# Nanobody design against a bacterial copper chaperone

The target is a bacterial copper chaperone: MEQIKMRINGMHCGKCVSSVETVLKAMPGVEVEKVEQGEAVIRRDPQAAPDEVIRDALAARGFDLVRSGG

The starting nanobody, numbered sequentially along its chain: QVQLVESGGGLVQAGGSLRLSCAASGYVSAIFFTGWYRQAPGKERELVAGIYSRSGRTYYADSVKGRFTISRDNAKNTVYLQMNSLKPEDTAVYYCAALDVTLLPESYWGQGTQVTVSS

This is the structural model for those sequences.
């Protein structure tokens, strides 16, 4: 597992923060450390949950993963 | 609505193999992850292996890496779990679950299939 920080567009309110947290917590290979407006910090298995997998899940709820990195 | 039907459980001696099947029917287009979970008596349910629908990326719990393999047949909407080198510790009810991102935290679950590994 590795820690990454993510910049996420569309996360402008508390409900949006909760929605992002719900998606991320449901993803196998992802552990959520912090979610706040515009940003999430997670630990993830890079083989199971690479950026494309996370981006797809967030996009399905209308959130755009802009940038990620350790 | 999505319905999940598991099959392939049974009794097997340690070192043996089983293949579980999870056939999905209904509106499967919104499913983003399908996984096998197991629950032994007195323990919490744990994710064993799963597969992401779009990418095909797989996840395995450390306890089963190298022994279990998940795969899928998209034409049949079926996900398989090949379980090799089975141990008594693998004894549990195995459940198939499908996650729809729009319904989280709720999921679709099968009825479960018993796997018993004797020494």
């Amino acid at each position: 597992m590795e820690q990454i920080k993510m910049r996420i567009n569309g996360m402008h309110c508390g409900k949006c923060v909760s929605s992002v947290e719900t998606v991320l917590k449901a993803m196998p290979g992802v552990e959520v450390e912090k979610v706040e407006q515009g940003e999430a910090v997670i630990r993830r298995d890079p083989q199971a949950a690479p950026d494309e997998v996370i981006r797809d899940a967030l996009a399905a709820r209308g959130f755009d993963l802009v940038r990620s990195g350790g | 609505q999505v319905q999940l039907v598991e099959s392939g459980g049974g009794l097997v001696q340690a070192g043996g193999s089983l293949r579980l099947s999870c056939a999905a029917s209904g509106y499967v287009s919104a499913i983003f992850f399908t996984g096998w979970y197991r629950q032994a008596p007195g323990k919490e349910r744990e994710l064993v292996a799963g597969i992401y629908s779009r990418s095909g990326r797989t996840y395995y719990a450390d306890s089963v890496k190298g022994r279990f393999t998940i795969s899928r047949d998209n034409a049949k909407n079926t996900v398989y779990l090949q379980m090799n080198s089975l141990k008594p510790e693998d004894t549990a009810v195995y459940y198939c679950a499908a996650l729809d991102v729009t319904l989280l935290p709720e999921s679709y679950w099968g009825q479960g299939t018993q796997v018993t590994v004797s020494s």

All structures and changes in binding described here are computed predictions, and none has been measured.

## CDR3 and CDR2 along the target helices

Step 1 applies Thr58Met/Val101Tyr to the starting design, the initial reference, and is predicted to weaken binding. Binder Val101 lies against target Ala60 and Arg61, with a backbone hydrogen bond to the latter, while binder Thr58 only grazes target Ala48. The variant cannot be placed reliably. Tyrosine may be too bulky for the valine's site, but the two effects cannot be separated.

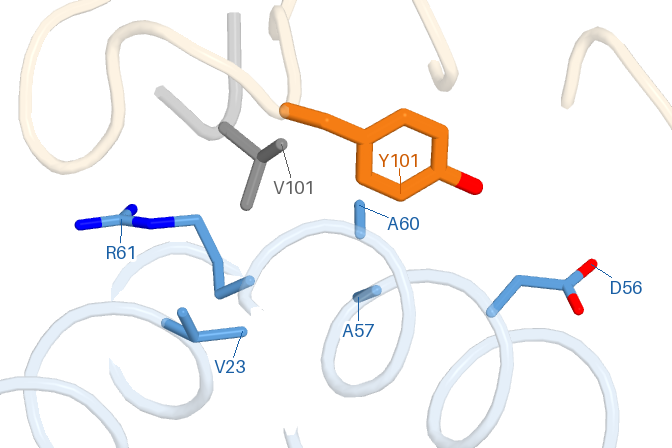
Val101Tyr, with the old side chain in gray, the new one in orange, and target Val23, Asp56, Ala57, Ala60 and Arg61 in blue. These views use one predicted model apiece and draw its polar contacts as dashes; the description keeps to bonds found in a majority of the models.

In step 2, Leu104Asp comes out behind in the prediction. The binder's leucine covers target Val23 and Ala26 and makes a backbone hydrogen bond to Arg61. No dependable pose emerges for aspartate, plausibly because a carboxylate is costly to strip of water against a nonpolar patch.

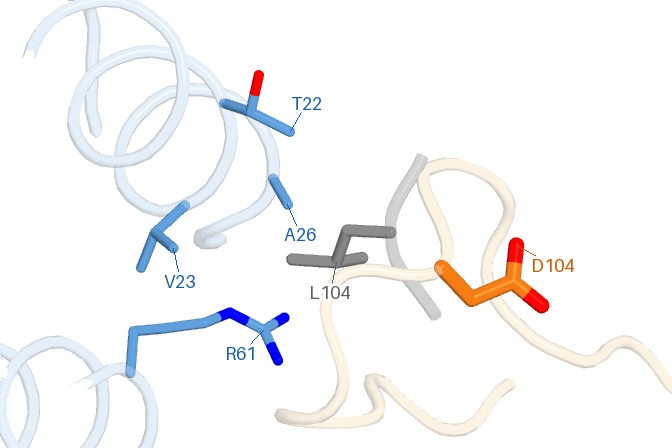
Leu104Asp beside target Thr22, Val23, Ala26 and Arg61.

Step 3, Arg54Lys/Thr58Tyr, is predicted to strengthen binding greatly and becomes the reference. Lysine keeps the packing and salt bridge that arginine made with target Asp56, and tyrosine, like threonine, hardly reaches target Ala48. The new contacts appear nearby, where binder Tyr52 settles against target Pro28 and binder Arg57 against Ala48. CDR2 may be seated better as a whole, though neither mutation can be credited alone.

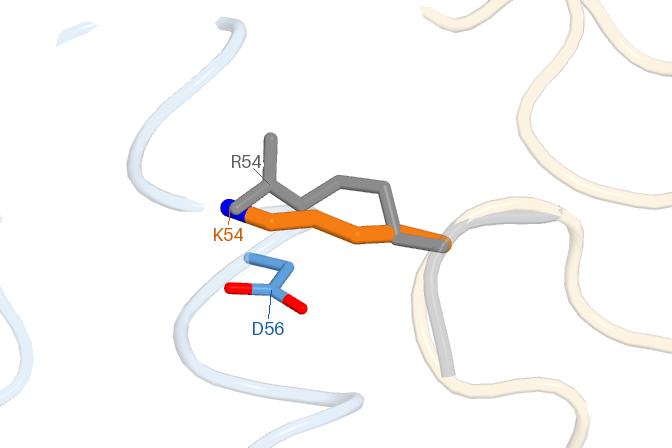
Arg54Lys beside target Asp56.

## CDR2 and the target loops

Tyr52Ile/Leu104Ile, in step 4, is predicted to be severely damaging. In the reference, binder Tyr52 rests on target Met27, Pro28 and Val53 and hydrogen bonds to the Pro28 backbone, while binder Leu104 still covers target Val23 and Ala26. The variant has no trustworthy pose. Both replacements are hydrophobic, which suggests that hydrophobicity alone is not enough at one or both sites.

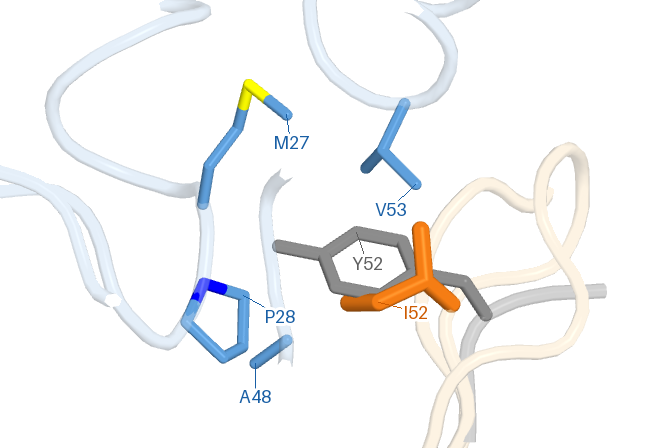
Tyr52Ile laid onto the reference pose, with target Met27, Pro28, Ala48 and Val53.

Step 5 tries Tyr52Leu/Lys54Gly, which falls far behind in the prediction. Leucine meets target Pro50 instead of the tyrosine's partners, and glycine gives up the salt bridge to target Asp56. The binder shifts, bringing its Phe32 onto target Pro28 and Val53 while its Arg57 leaves Ala48 and Pro50. Losing the ring, the charge or both could have unseated the loop.

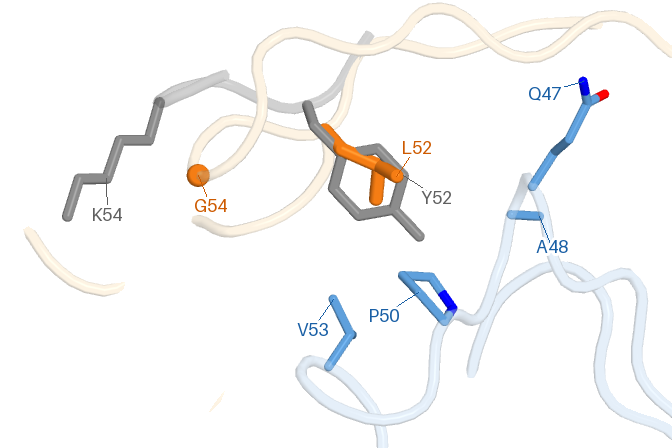
Tyr52Leu/Lys54Gly, with the old binder laid onto the new pose, near target Gln47, Ala48, Pro50 and Val53.

For Tyr58Ile alone, step 6 predicts much weaker binding. Both side chains merely brush target Ala48, so their direct contacts do not explain the size of the effect. Neighbouring binder Arg57, however, loses the packing on Ala48 that it gained in step 3. Tyr58 may therefore act indirectly, supporting the local shape of CDR2 in a way that a beta-branched residue does not.

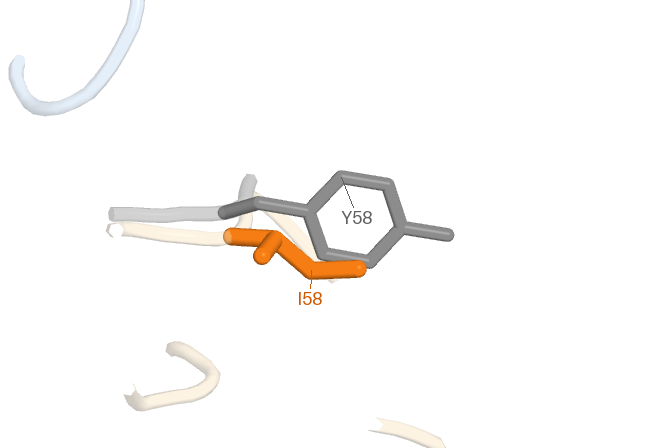
Tyr58Ile, with no target residue close enough to be drawn.

Step 7, Tyr58Thr/Leu104Gly, is predicted to do heavy damage. The restored threonine has no stable partner. Glycine only skims target Thr22 and Ala26, without the leucine's packing or its backbone bond to Arg61. In the altered pose, binder Tyr52 leaves target Met27 and Pro28 and bonds to the Ala48 backbone. The result agrees with steps 2 and 6, in which each position is sensitive on its own.

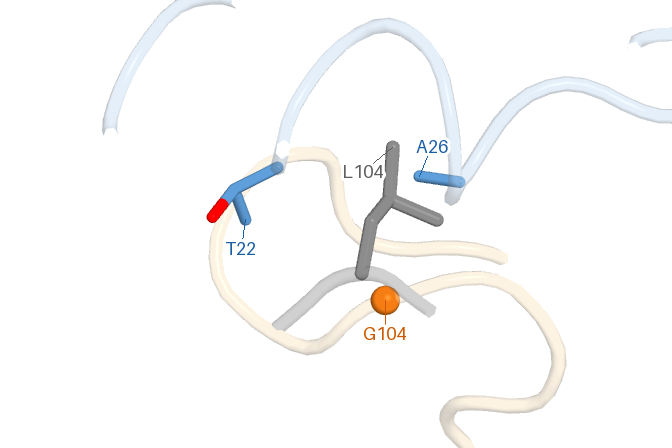
Leu104Gly near target Thr22 and Ala26, with the old binder laid onto the new pose.

With Tyr52Ile/Ser55Arg, step 8 comes out far behind in the prediction. The ring and hydroxyl that engage target Met27, Pro28 and Val53 are removed, and a long cation replaces a serine that scarcely meets Val53. The resulting complex is too uncertain to read. Tyr52Ile is shared with step 4, making it a likely contributor, although neither step isolates it.

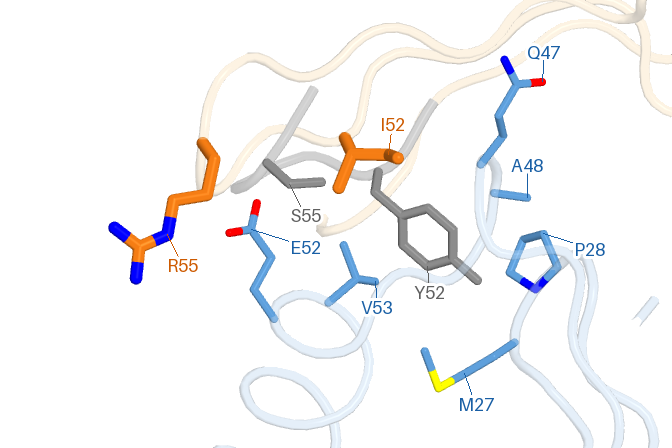
Tyr52Ile/Ser55Arg among target Met27, Pro28, Gln47, Ala48, Glu52 and Val53.

## The helical face from target Asp56 to Arg61

Step 9 introduces Leu103Gly, which is predicted to be advantageous and is carried into the reference. The leucine has no lasting contact with the target, whereas glycine forms a backbone hydrogen bond to target Arg61. Its flexibility may let CDR3 approach the helix more closely. Elsewhere, binder Phe32 gains packing on target Asp56 and Ala57, and binder Leu47 leaves target Pro28. Binder Tyr52 releases target Met27 and moves its hydrogen bond from the backbone of Pro28 to that of Ala48.

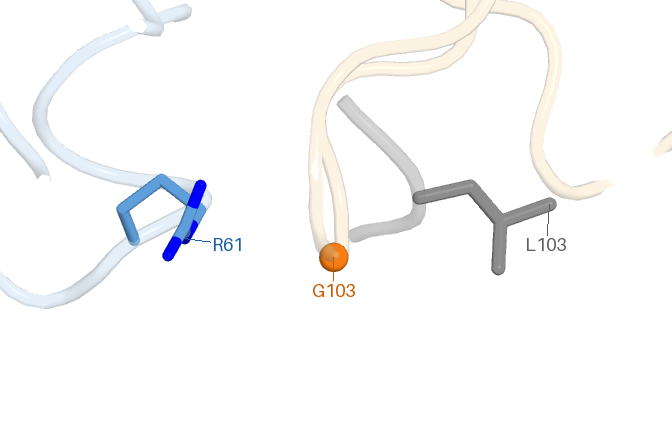
Leu103Gly beside target Arg61.

Phe32Asn/Lys54Asn, in step 10, is predicted to weaken binding sharply. Both original side chains lie on target Asp56, with the phenylalanine also covering Ala57 and the lysine supplying a salt bridge. Asparagine is short and neutral, so it offers neither a broad nonpolar face nor a complementary charge. No reliable pose is found, and either loss could be responsible.

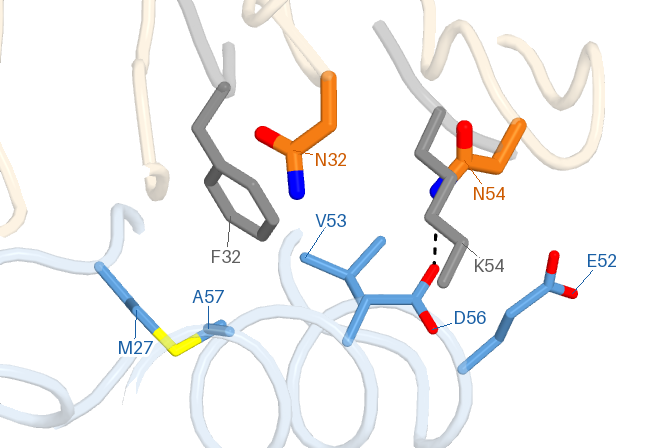
Phe32Asn/Lys54Asn with target Met27, Glu52, Val53, Asp56 and Ala57.

In step 11, Val101Ile/Leu104Phe comes out ahead in the prediction and becomes the reference. Since step 9, binder Val101 has had only glancing contact with target Ala57, Ala60 and Arg61, and binder Leu104 with Arg61. Isoleucine now nestles against target Val23, Ala57 and Ala60, phenylalanine reaches Thr22, and binder Thr102 gains a backbone hydrogen bond to Arg61. Together, the larger hydrophobic side chains appear to fill space left open around CDR3.

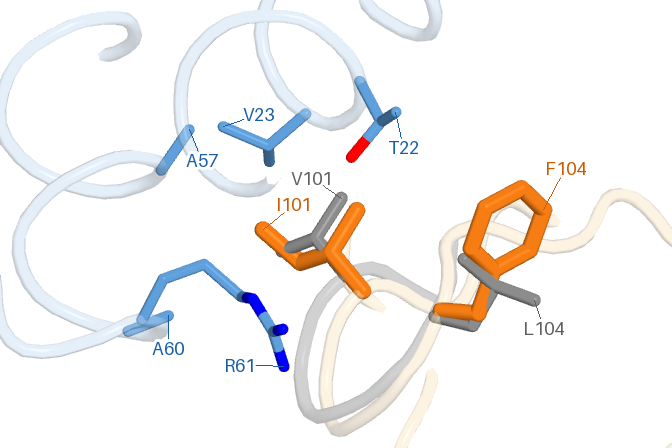
Val101Ile/Leu104Phe with target Thr22, Val23, Ala57, Ala60 and Arg61.

## Binder position 52 and its surroundings

Step 12, Tyr52Thr/Ser55Asp, is predicted to be highly damaging. Binder Tyr52 now bonds to the target Ala48 backbone and lies on Val53, while binder Ser55 sits against target Glu52. Neither replacement holds a steady contact. The binder moves, parting its Phe33 from target Pro28 and its Lys54 from Asp56. Threonine is probably too short to do the tyrosine's work, and aspartate may be repelled by target Glu52.

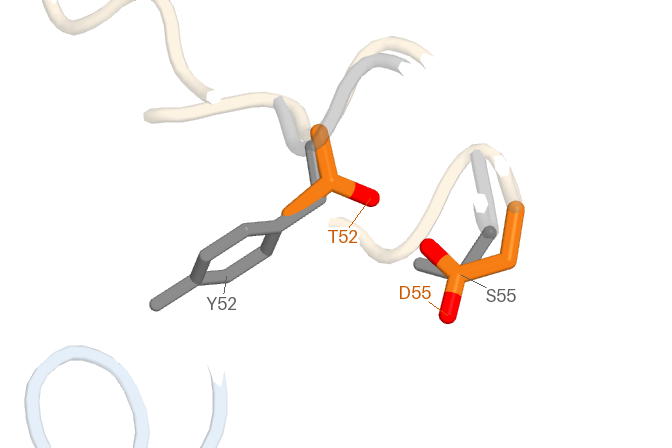
Tyr52Thr/Ser55Asp, with the old binder laid onto the new pose and no target residue near enough to draw.

Tyr52Gln alone, in step 13, trails the reference by a wide margin in the prediction. Glutamine touches and hydrogen bonds to target Asp56, abandoning Ala48 and Val53. The pose shifts, again costing the binder's Phe33 contact with Pro28 and its Lys54 salt bridge, and binder Glu44 ends up near the like charge of target Asp45. Hydrogen bonding ability alone seems unable to replace the tyrosine.

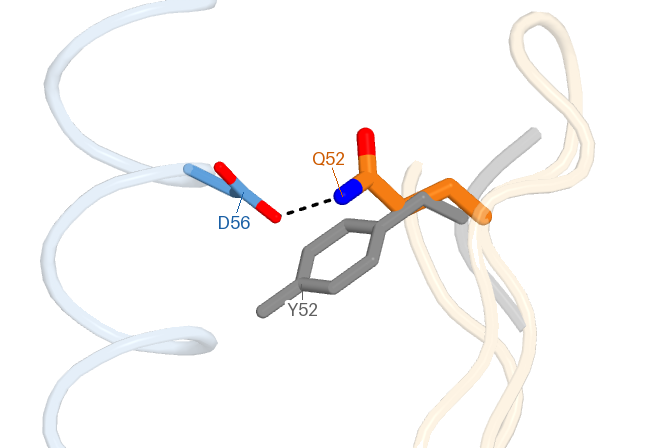
Tyr52Gln beside target Asp56, with the old binder laid onto the new pose.

Step 14 tests Tyr52Leu by itself, and predicted binding is again far weaker. Leucine also moves onto target Asp56, with the same losses at binder Phe33 and Lys54 and the same approach of binder Glu44 to target Asp45. Since polar and nonpolar replacements disturb the pose so similarly, tyrosine probably positions the binder through a combination of reach, ring packing and its hydroxyl.

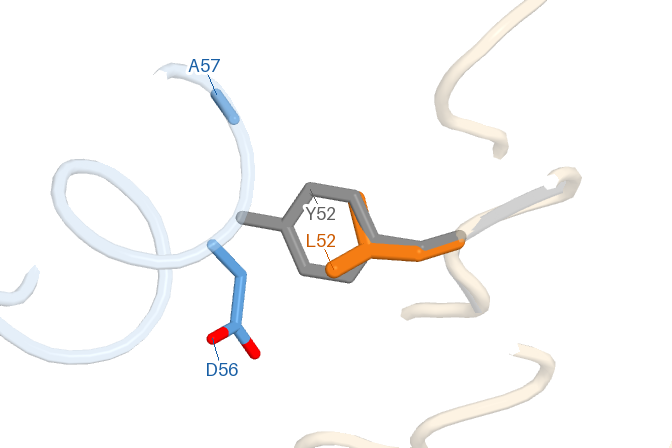
Tyr52Leu beside target Asp56 and Ala57, with the old binder laid onto the new pose.

In step 15, Tyr52Trp/Gly103Ile is predicted to be very damaging. There is no dependable model of the new contacts. Tryptophan is aromatic but larger, with its hydrogen bond donor placed differently, so it may not fit target Ala48 and Val53 as tyrosine does. Isoleucine could also restrict the backbone that lets binder Gly103 bond to target Arg61. The pair does not show which matters more.

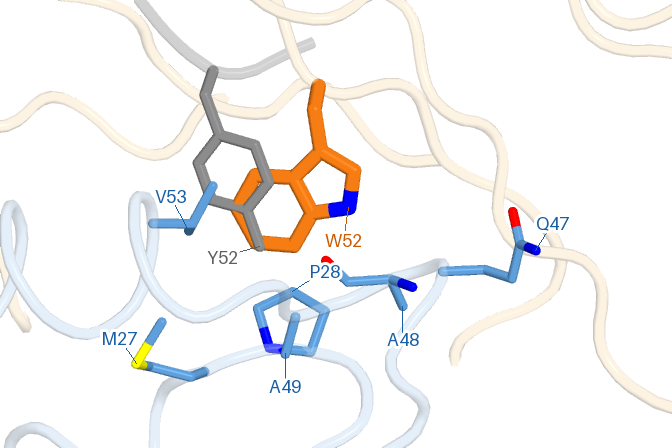
Tyr52Trp among target Met27, Pro28, Gln47, Ala48, Ala49 and Val53.

## Contacts at target Glu52, Thr22 and Pro28

Step 16, Ser55Lys/Phe104Ser, lands far behind in the prediction. Although its charge complements target Glu52, lysine loses the serine's contact there and finds no stable partner. At binder position 104, serine gives up the packing on target Thr22 and only brushes Arg61. Binder Phe32 gains contact with target Val53, evidently without compensating. Lost hydrophobic bulk at 104 would fit steps 2 and 7, though the lysine may contribute too.

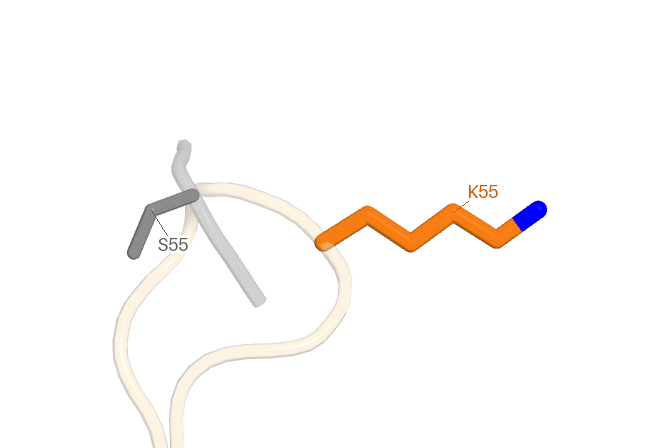
Ser55Lys, with the old binder laid onto the new pose and no target residue within drawing distance.

Phe33Leu, in step 17, is predicted to weaken binding greatly. Leucine still lies against target Pro28, and the binder even adds contacts, from its Phe32 to target Val53 and from its Leu47 to Pro28. These contacts do not account for the result. Aromatic rings often stack well on proline, and leucine may be a poor substitute for that interaction.

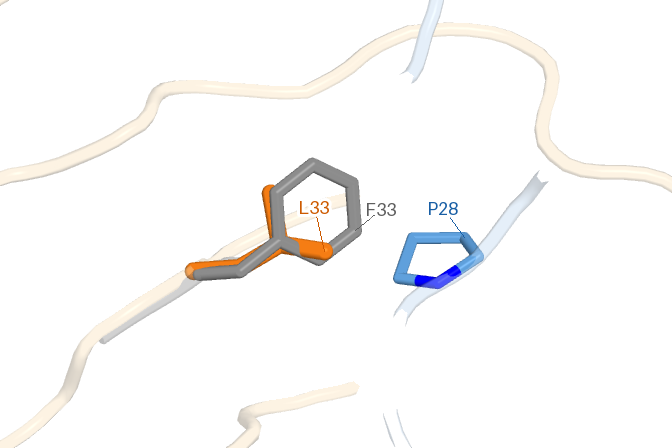
Phe33Leu beside target Pro28.

## The interface as a whole

The best design is the reference from step 11. It carries Arg54Lys/Thr58Tyr/Val101Ile/Leu103Gly/Leu104Phe, has a confidently modelled interface and is predicted to bind far more strongly than the starting nanobody.

Its sequence is: QVQLVESGGGLVQAGGSLRLSCAASGYVSAIFFTGWYRQAPGKERELVAGIYSKSGRYYYADSVKGRFTISRDNAKNTVYLQMNSLKPEDTAVYYCAALDITGFPESYWGQGTQVTVSS

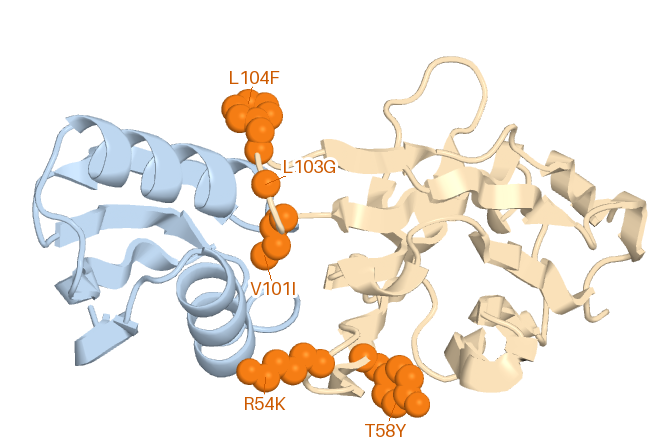
The whole final complex, with the target in pale blue, the binder in pale orange and the side chains that differ from the start as orange spheres.

On the target's loops, the predictions favor aromatic side chains: binder Phe33 on target Pro28, and binder Tyr52 spanning the target Ala48 backbone and helical Val53. Binder Tyr58 is preferred to isoleucine despite little direct contact. Binder Tyr59 on target Gln47 and Ala48, and binder Lys65 on Gln47, add to this region but are untested.

Along the target's acidic stretch, the favored design pairs binder Lys54 with target Asp56 and binder Arg57 with target Glu52. Binder Phe32 covers target Asp56 and Ala57, and a small, neutral serine sits at binder position 55. Support is less direct here, since positions 32, 54 and 55 change only in paired mutations and 57 is never varied.

In CDR3, the predictions favor hydrophobic bulk at 101 and 104, with isoleucine and phenylalanine together covering target Thr22, Val23, Ala57 and Ala60, aided by binder Leu99 and Pro105 around target Ala26. They also favor glycine at 103, which joins binder Thr102 in backbone bonding to target Arg61. They argue against replacing binder Tyr52, putting aliphatic residues at 33 or 58, removing the positive charge at 54, adding a charge at 55, or placing a small or acidic residue at 104.